# Changes to a minibinder against Microvirga ribonuclease H

The target is ribonuclease H from Microvirga.

Target sequence: MPAIMGSALIYTDGACIGSGGGCPGGYAALVLLDGREQIIIGQSLATTSSAMELMGVISALEALPAHTPAEIYSDSQYVVIGVTERLPWWRSRGWRIIKGGKLANKNLWQRLSALQEERSIAWHWLKGHAGDPRNERVHALAYGQACLAAATRGRG

Starting minibinder sequence: MSEEERERRRMRKRFREAKDRLEKRARRVEDPEKRKDVLLVIKEYRDEVRDDPDQIAKTPLFMIKDVEDLINQ

The predicted pose of the binder on its target:
Amino acid sequence: MPAIMGSALIYTDGACIGSGGGCPGGYAALVLLDGREQIIIGQSLATTSSAMELMGVISALEALPAHTPAEIYSDSQYVVIGVTERLPWWRSRGWRIIKGGKLANKNLWQRLSALQEERSIAWHWLKGHAGDPRNERVHALAYGQACLAAATRGRG
Amino acid sequence: MSEEERERRRMRKRFREAKDRLEKRARRVEDPEKRKDVLLVIKEYRDEVRDDPDQIAKTPLFMIKDVEDLINQ
């Protein structure tokens, strides 16, 4: 059964309009698997750029069959260093980083940790603005979703 | 002083500067419970650096992001 022999190639990004939290935001992923391209997008009326960067990765992995290996490309140091260096450390400490469970994005990090345990993931950091066409495409998609969220928020 | 010692001093300086900036922002938070939570996050990162100095190079990135997100939730 060769269904598990394919590896997904994933590019992700997240964006917010403005600085700090409570800003309209969007996320995007390009998922390439078995010769097909899937585009995943989403938005939030009030969020943070870090949450949207995480959601880009999480939504891509949640769209895959369980155990499907993935190679994930991101220009987010927060995401890549987070999953490769900080997530194992947080897990080994029993998620005891902040008393009372007030770690920003704790629930998103826990979701990502569970998804990573389901499959083999290779993480690839991209230098931003280096001209990778797929990275530029997910930037545009995520920013477009943030703009749509901003327009919706302005009407309401 | 060795190059390793000089680099370690730079990393401590970067961490201290980030910590001081974030504490200043945290004191301006009006909600007393949120202010307390933000200051606790900063203290947890300081304790992390004290207890595991090898983490100091990457800690400012996560401390800044976590504190800013918490302030603005």

Every structure here is predicted, and every shift in binding is a computational model's judgement of that structure, with nothing measured.

Candidate 1. The change N72Q, at the end of the binder's third helix, leaves computed binding about level. The asparagine rests against G20 and G21 in a target loop, while glutamine, with the same amide on a longer arm, only grazes target S19, G20 and G21. Elsewhere, binder K58 picks up contact with target R86 and binder L61 with target I81, to no net benefit. The starting design remains the incumbent, the best design so far.

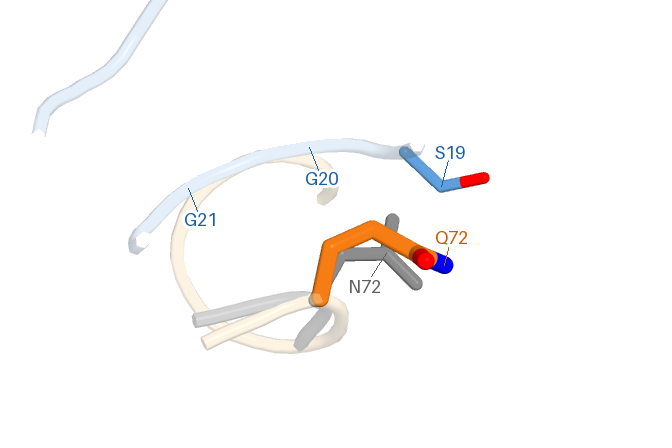
N72Q with the old binder laid onto the new pose, showing the old side chain in gray, the new one in orange, and target S19, G20 and G21 in blue. In every panel, a dashed line is a polar contact in that particular model; some don't hold up in repeat predictions, and the text doesn't count them.

Candidate 2. S2T makes no real difference to the modelled interaction. This position is in the loop at the binder's N terminus, where neither serine nor threonine keeps a steady contact with the target, so the extra methyl group presumably has nothing to act on. The change is not kept.

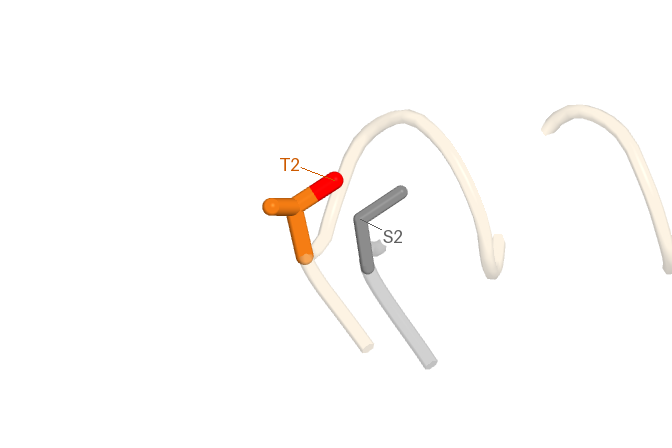
S2T, with no target residue close enough to be drawn.

Candidate 3. With L61R and D69H together, both in helix 3, the design is less likely to bind, by the model. In the incumbent, L61 lies against target Q77, and D69 touches target T48 while hydrogen bonding to target S50. The candidate cannot be placed reliably on the target, so its new contacts are unknown. The pair adds a positive charge and replaces a compact hydrogen bond acceptor with a bulkier ring. Either could be responsible, and both are dropped.

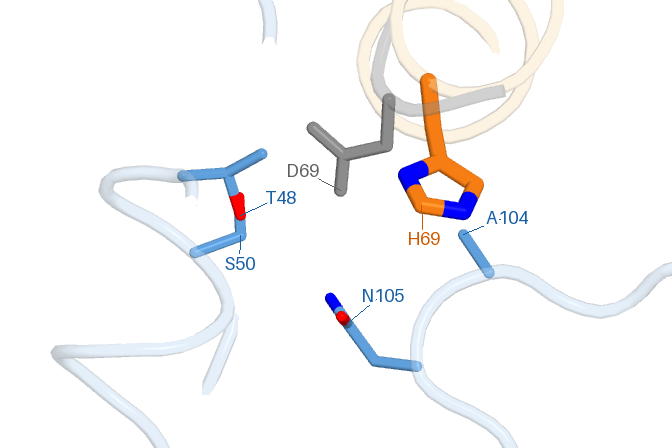
D69H beside target T48, S50, A104 and N105.

Candidate 4. D37E in helix 2 and F62L in helix 3 give a predicted loss. D37 only brushes target K102 in the incumbent, whereas F62 sits among target Y78, I81, G82, R86 and W90. Leucine is still hydrophobic but lacks the broad, flat ring that suits aromatic neighbours, which makes F62L the natural suspect. That is only an inference, since the changes come together and the model finds no dependable arrangement for the complex. The incumbent stands.

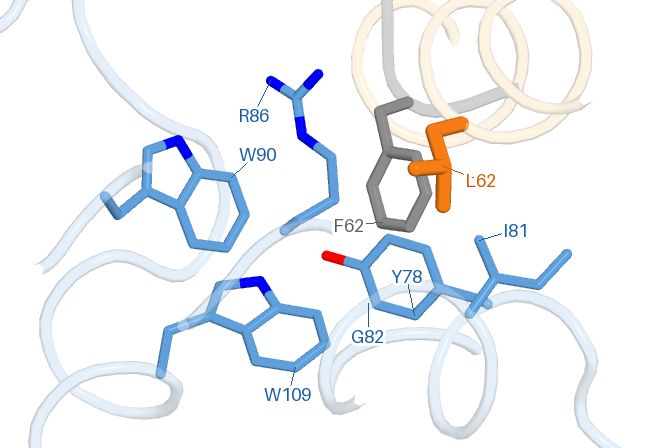
F62L among target Y78, I81, G82, R86, W90 and W109.

Candidate 5. Computed binding holds steady with L70Q in helix 3. Leucine makes only glancing contact with target K102, and glutamine does the same, while binder L61 adds a contact with target I81. So marginal a touch seems to care little whether the side chain is greasy or polar. L70 stays.

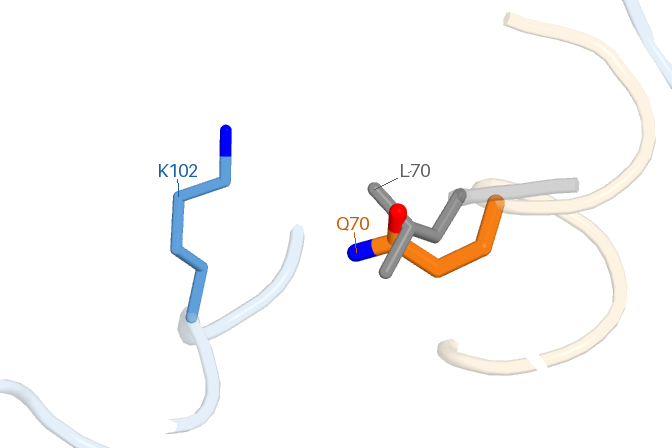
L70Q next to target K102.

Candidate 6. D66L, also in helix 3, makes the modelled interaction weaker. The aspartate lies against A104 in a target loop, and with leucine there the model settles on no trustworthy binding mode. A hydrophobic residue might look like a good partner for alanine, but this spot may prefer a small polar group. The known contact does not settle the cause, and the change is discarded.

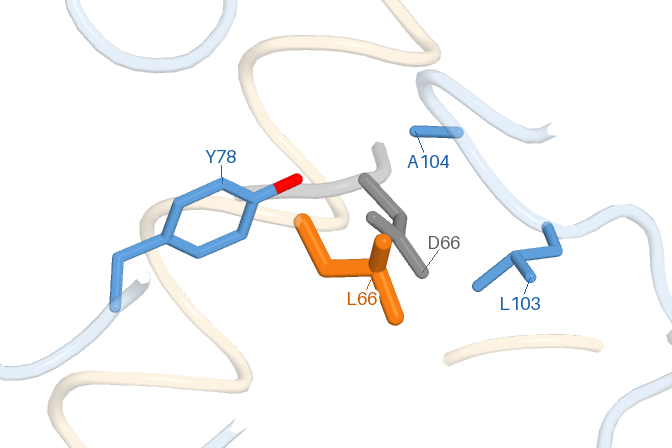
D66L with target Y78, L103 and A104.

Candidate 7. With V41A in helix 2, computed binding goes up. Valine leans on target I98, while alanine gives up that contact and just skims target K102. The additions are elsewhere: binder D37 forms a salt bridge with target K102, binder E44 hydrogen bonds to the backbone of target G101, and binder F62 trades contact with target I81 for W109. A plausible reading is that removing the branched side chain lets the target loop around I98 to K102 settle against the acidic residues of helix 2. V41A is carried forward in the new incumbent.

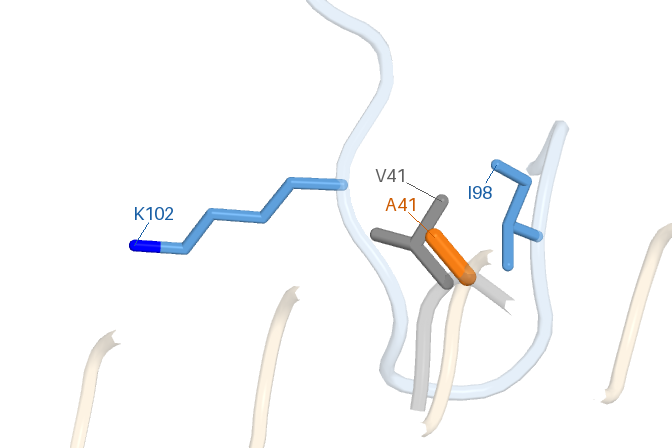
V41A near target I98 and K102.

Candidate 8. The design with K65Q in helix 3 is predicted to bind more weakly. Lysine lies along target Y78, and glutamine touches both Y78 and S50. Binder D52 and Q55 gain hydrogen bonds to target W89 and R86 respectively, and F62 shifts from target W109 back to I81. Against that, binder D69 loses a hydrogen bond to target T48 and L70 loses contact with target A104. The new contacts evidently do not compensate, perhaps because a positive charge has been removed near target E53. The incumbent is unchanged.

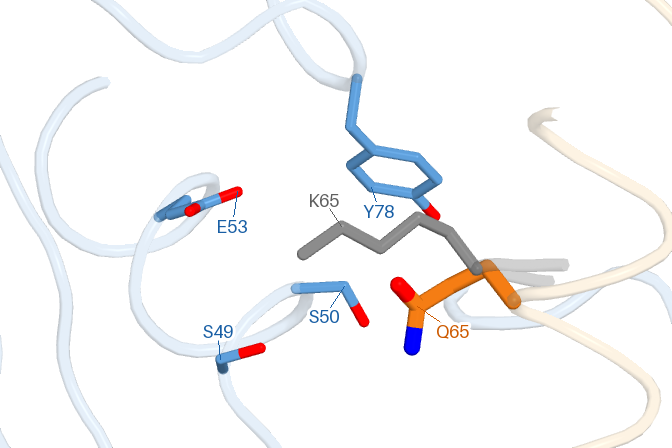
K65Q with target S49, S50, E53 and Y78.

Candidate 9. Y45A in helix 2 brings a large predicted loss. The tyrosine has only a light touch on target R86, yet without it the model cannot place the binder with any certainty. That direct contact does not explain so big an effect. The ring may support neighbouring side chains or help hold the binder's helices together, which a methyl group could hardly do. Y45 is retained.

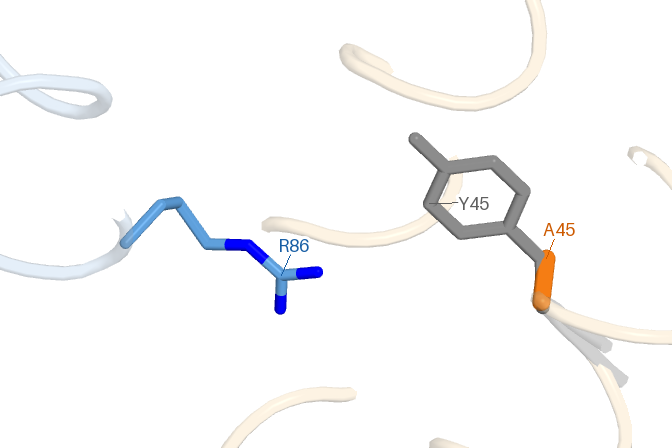
Y45A beside target R86.

Candidate 10. F62S sends computed binding sharply down. In the incumbent, this helix 3 phenylalanine nestles among target Y78, R86, W90 and W109, and the serine version yields no reliable complex. A small hydroxyl side chain is a poor substitute for a ring in such an aromatic pocket. Here the change is isolated, and it agrees with candidate 4 in suggesting that the site needs hydrophobic bulk, probably aromatic. The incumbent keeps F62.

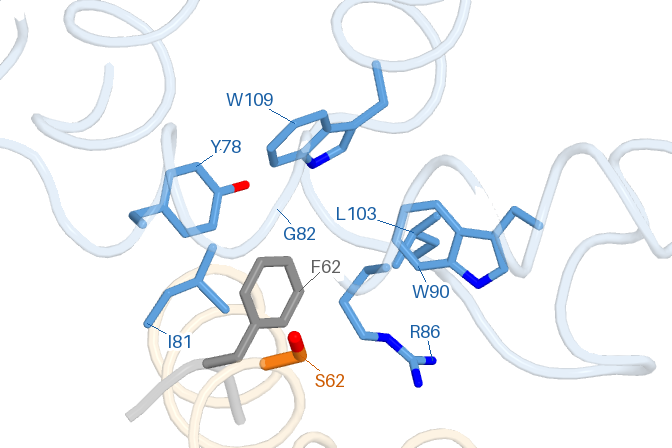
F62S among target Y78, I81, G82, R86, W90, L103 and W109.

Candidate 11. With K65R in helix 3, the modelled interaction gets much stronger. Lysine only rests against target Y78. Arginine keeps that contact and adds a hydrogen bond to target S50 and a salt bridge with target E53. Binder E44 also gains a hydrogen bond to the backbone of target G100, and F62 regains target I81. Taken with K65Q, this suggests that both charge and reach count: glutamine is neutral, lysine is charged but makes no bridge, and arginine's longer, forked guanidinium can serve neighbouring partners at once. K65R joins V41A in the incumbent.

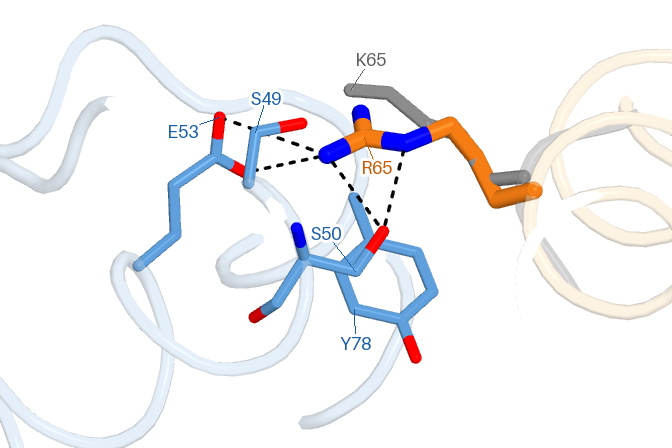
K65R with target S49, S50, E53 and Y78.

Candidate 12. E44D in helix 2 leaves the design less likely to bind, by the model. Glutamate fits against target I97, I98 and G100 and hydrogen bonds to the backbone of I98, K99, G100 and G101. Aspartate keeps only a packing contact with I98, and a new contact between binder L70 and target K102 does not make up the difference. The charge is the same, so the likely problem is length: one methylene shorter, the carboxylate seems unable to reach the loop's backbone amides. The change is set aside.

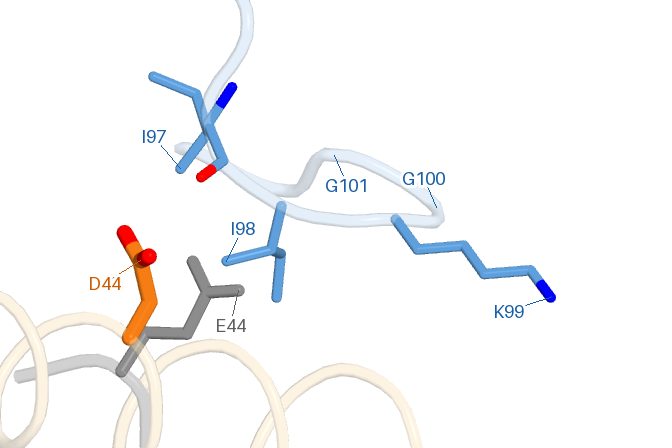
E44D against target I97, I98, K99, G100 and G101.

Candidate 13. D54E, in the loop between binder helices 2 and 3, produces a large predicted loss. Neither residue has a steady contact with the target, so the contacts offer no explanation. Aspartate often stabilises turns by hydrogen bonding to nearby backbone, and a longer side chain might disturb the loop that positions helix 3, but this is conjecture. D54 stays.

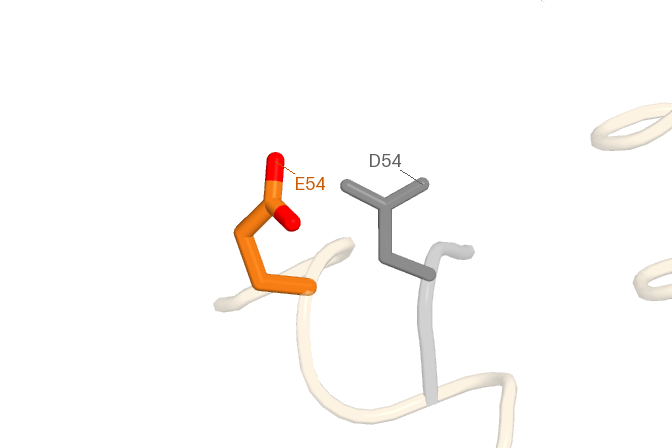
D54E, with no target residue near enough to appear.

Candidate 14. Computed binding drops steeply with K58Q in helix 3. Lysine both lies against target E85 and forms a salt bridge with it, while glutamine keeps the touch without the charge pairing. Binder E44 also loses its hydrogen bond to the backbone of target G100. New contacts from binder E48 to target W89, Q55 to target R86 and L70 to target K102 do not rescue the design. The missing salt bridge is the most direct explanation, and the incumbent keeps its lysine.

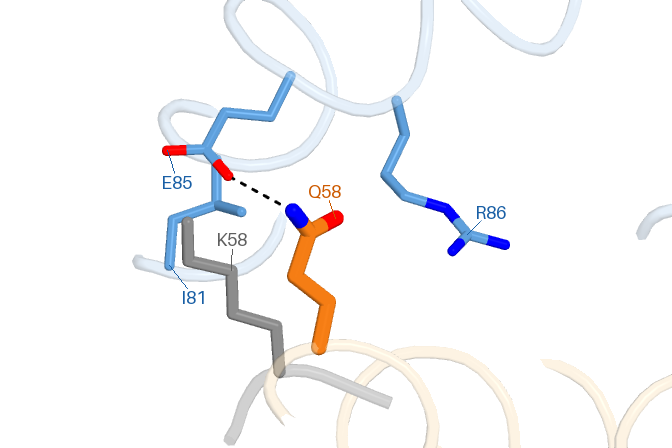
K58Q near target I81, E85 and R86.

Candidate 15. The E44I design is predicted to bind far more weakly. Isoleucine's side chain cannot make any of glutamate's hydrogen bonds to the target backbone from I98 to G101, and no convincing complex emerges. Although target I97 and I98 make this loop look hydrophobic, the results for aspartate and isoleucine together suggest that it needs a hydrogen bond acceptor held at the right distance from helix 2. E44 remains.

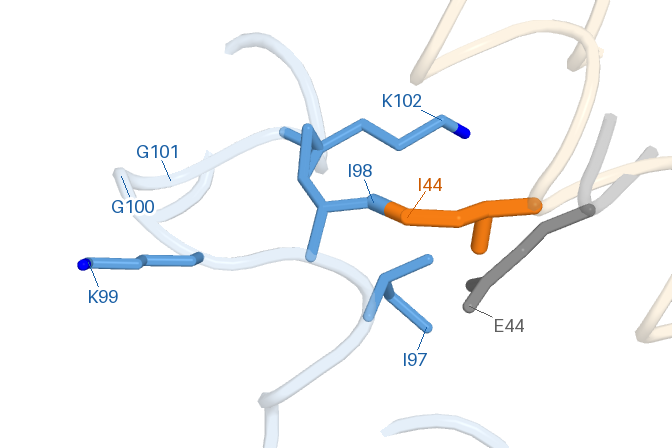
E44I against target I97, I98, K99, G100, G101 and K102.

Candidate 16. T59S and P60G, adjacent near the start of helix 3, give a predicted gain. Serine skims target R86 just as threonine does, and position 60 has no steady target contact as either proline or glycine, so the contacts do not account for the result. Smaller, less constrained residues may let the helix seat itself a little differently, but neither change can be credited alone. Both pass into the incumbent, alongside V41A and K65R.

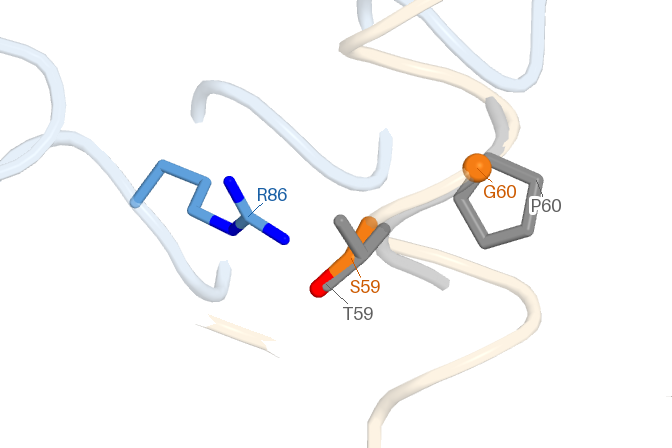
T59S and P60G with target R86.

Candidate 17. R28K in helix 1 leaves the modelled interaction essentially unchanged. Neither side chain holds a contact with the target, and the positive charge is preserved, which fits a neutral result. The change is not adopted.

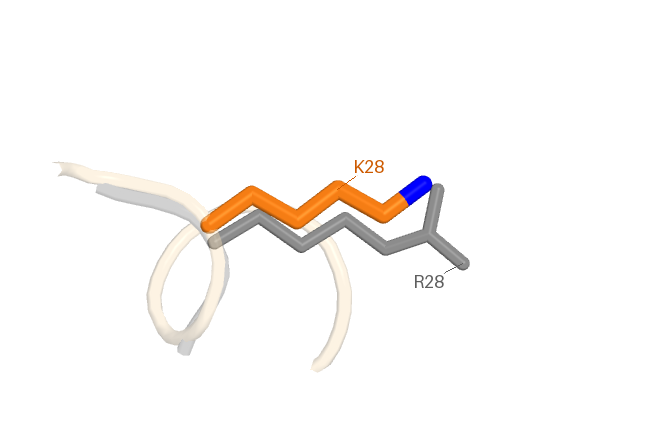
R28K, with no target residue within drawing range.

Candidate 18. With Y45Q and E48M, both in helix 2, computed binding goes down. In the incumbent, Y45 rests on target I97 and E48 forms a salt bridge with target R86. Afterwards, Q45 hydrogen bonds to R86, and M48 lies against R86 and target W89. Binder S59 gains a hydrogen bond to target R86, D66 gains one to the backbone of target A104, and F62 reaches target W109. However, binder D37 loses its salt bridge with target K102, and E44 loses its hydrogen bonds to the backbone of target I98 and K99. The lost charge pairs and looser grip on that loop probably outweigh the additions, though the two changes cannot be separated. Neither is kept.

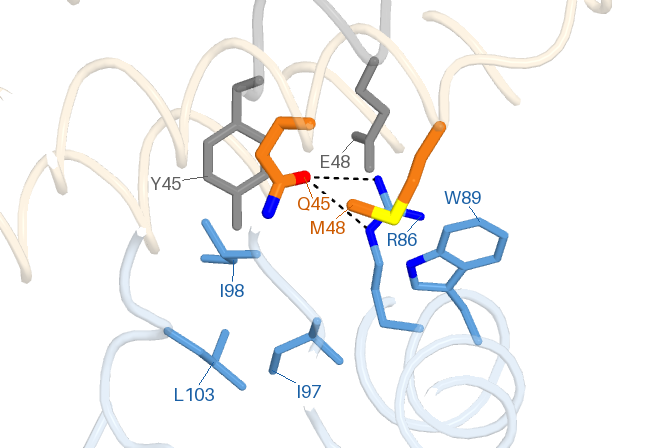
Y45Q and E48M with target R86, W89, I97, I98 and L103.

The best design overall is candidate 16, which carries V41A, T59S, P60G and K65R. It is predicted to bind much more tightly than the starting design, and the model is confident about its interface.

Final sequence: MSEEERERRRMRKRFREAKDRLEKRARRVEDPEKRKDVLLAIKEYRDEVRDDPDQIAKSGLFMIRDVEDLINQ

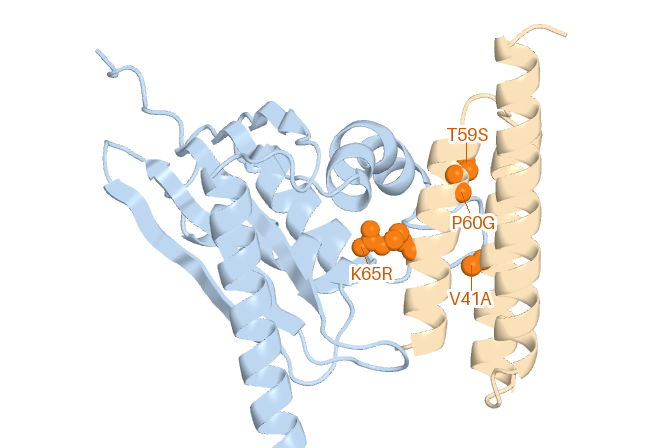
The whole final complex, with the target in pale blue, the binder in pale orange, and the side chains that differ from the start as orange spheres.

For this target, the predictions favor an aromatic anchor surrounded by well-placed charges. On binder helix 3, phenylalanine at 62 fills the site formed by target Y78, I81, G82, R86 and W90. Arginine at 65 links target S50, E53 and Y78, and lysine at 58 pairs with target E85. Further along, binder D66 meets target A104, D69 hydrogen bonds to target T48 and N105, and N72 and Q73 add hydrogen bonds to target G22 and N105 respectively.

On helix 2, the model prefers glutamate at 44, long enough to reach the target backbone from I98 to G101, with a small residue at 41 that appears to leave room for that loop. Acidic residues at 37 and 48 pair with target K102 and R86, and tyrosine is favored at 45. Aspartate at 54 and the serine and glycine pair at 59 and 60 are also preferred, despite having little or no contact with the target.

The predictions argue against shrinking the aromatic residues at 45 and 62, neutralising 58 or 65, shortening 44, or putting a hydrophobic side chain at 44 or 66. Keeping a residue's charge is no guarantee of keeping computed binding, because at 44, 54 and 65 the length and shape of the side chain matter as well.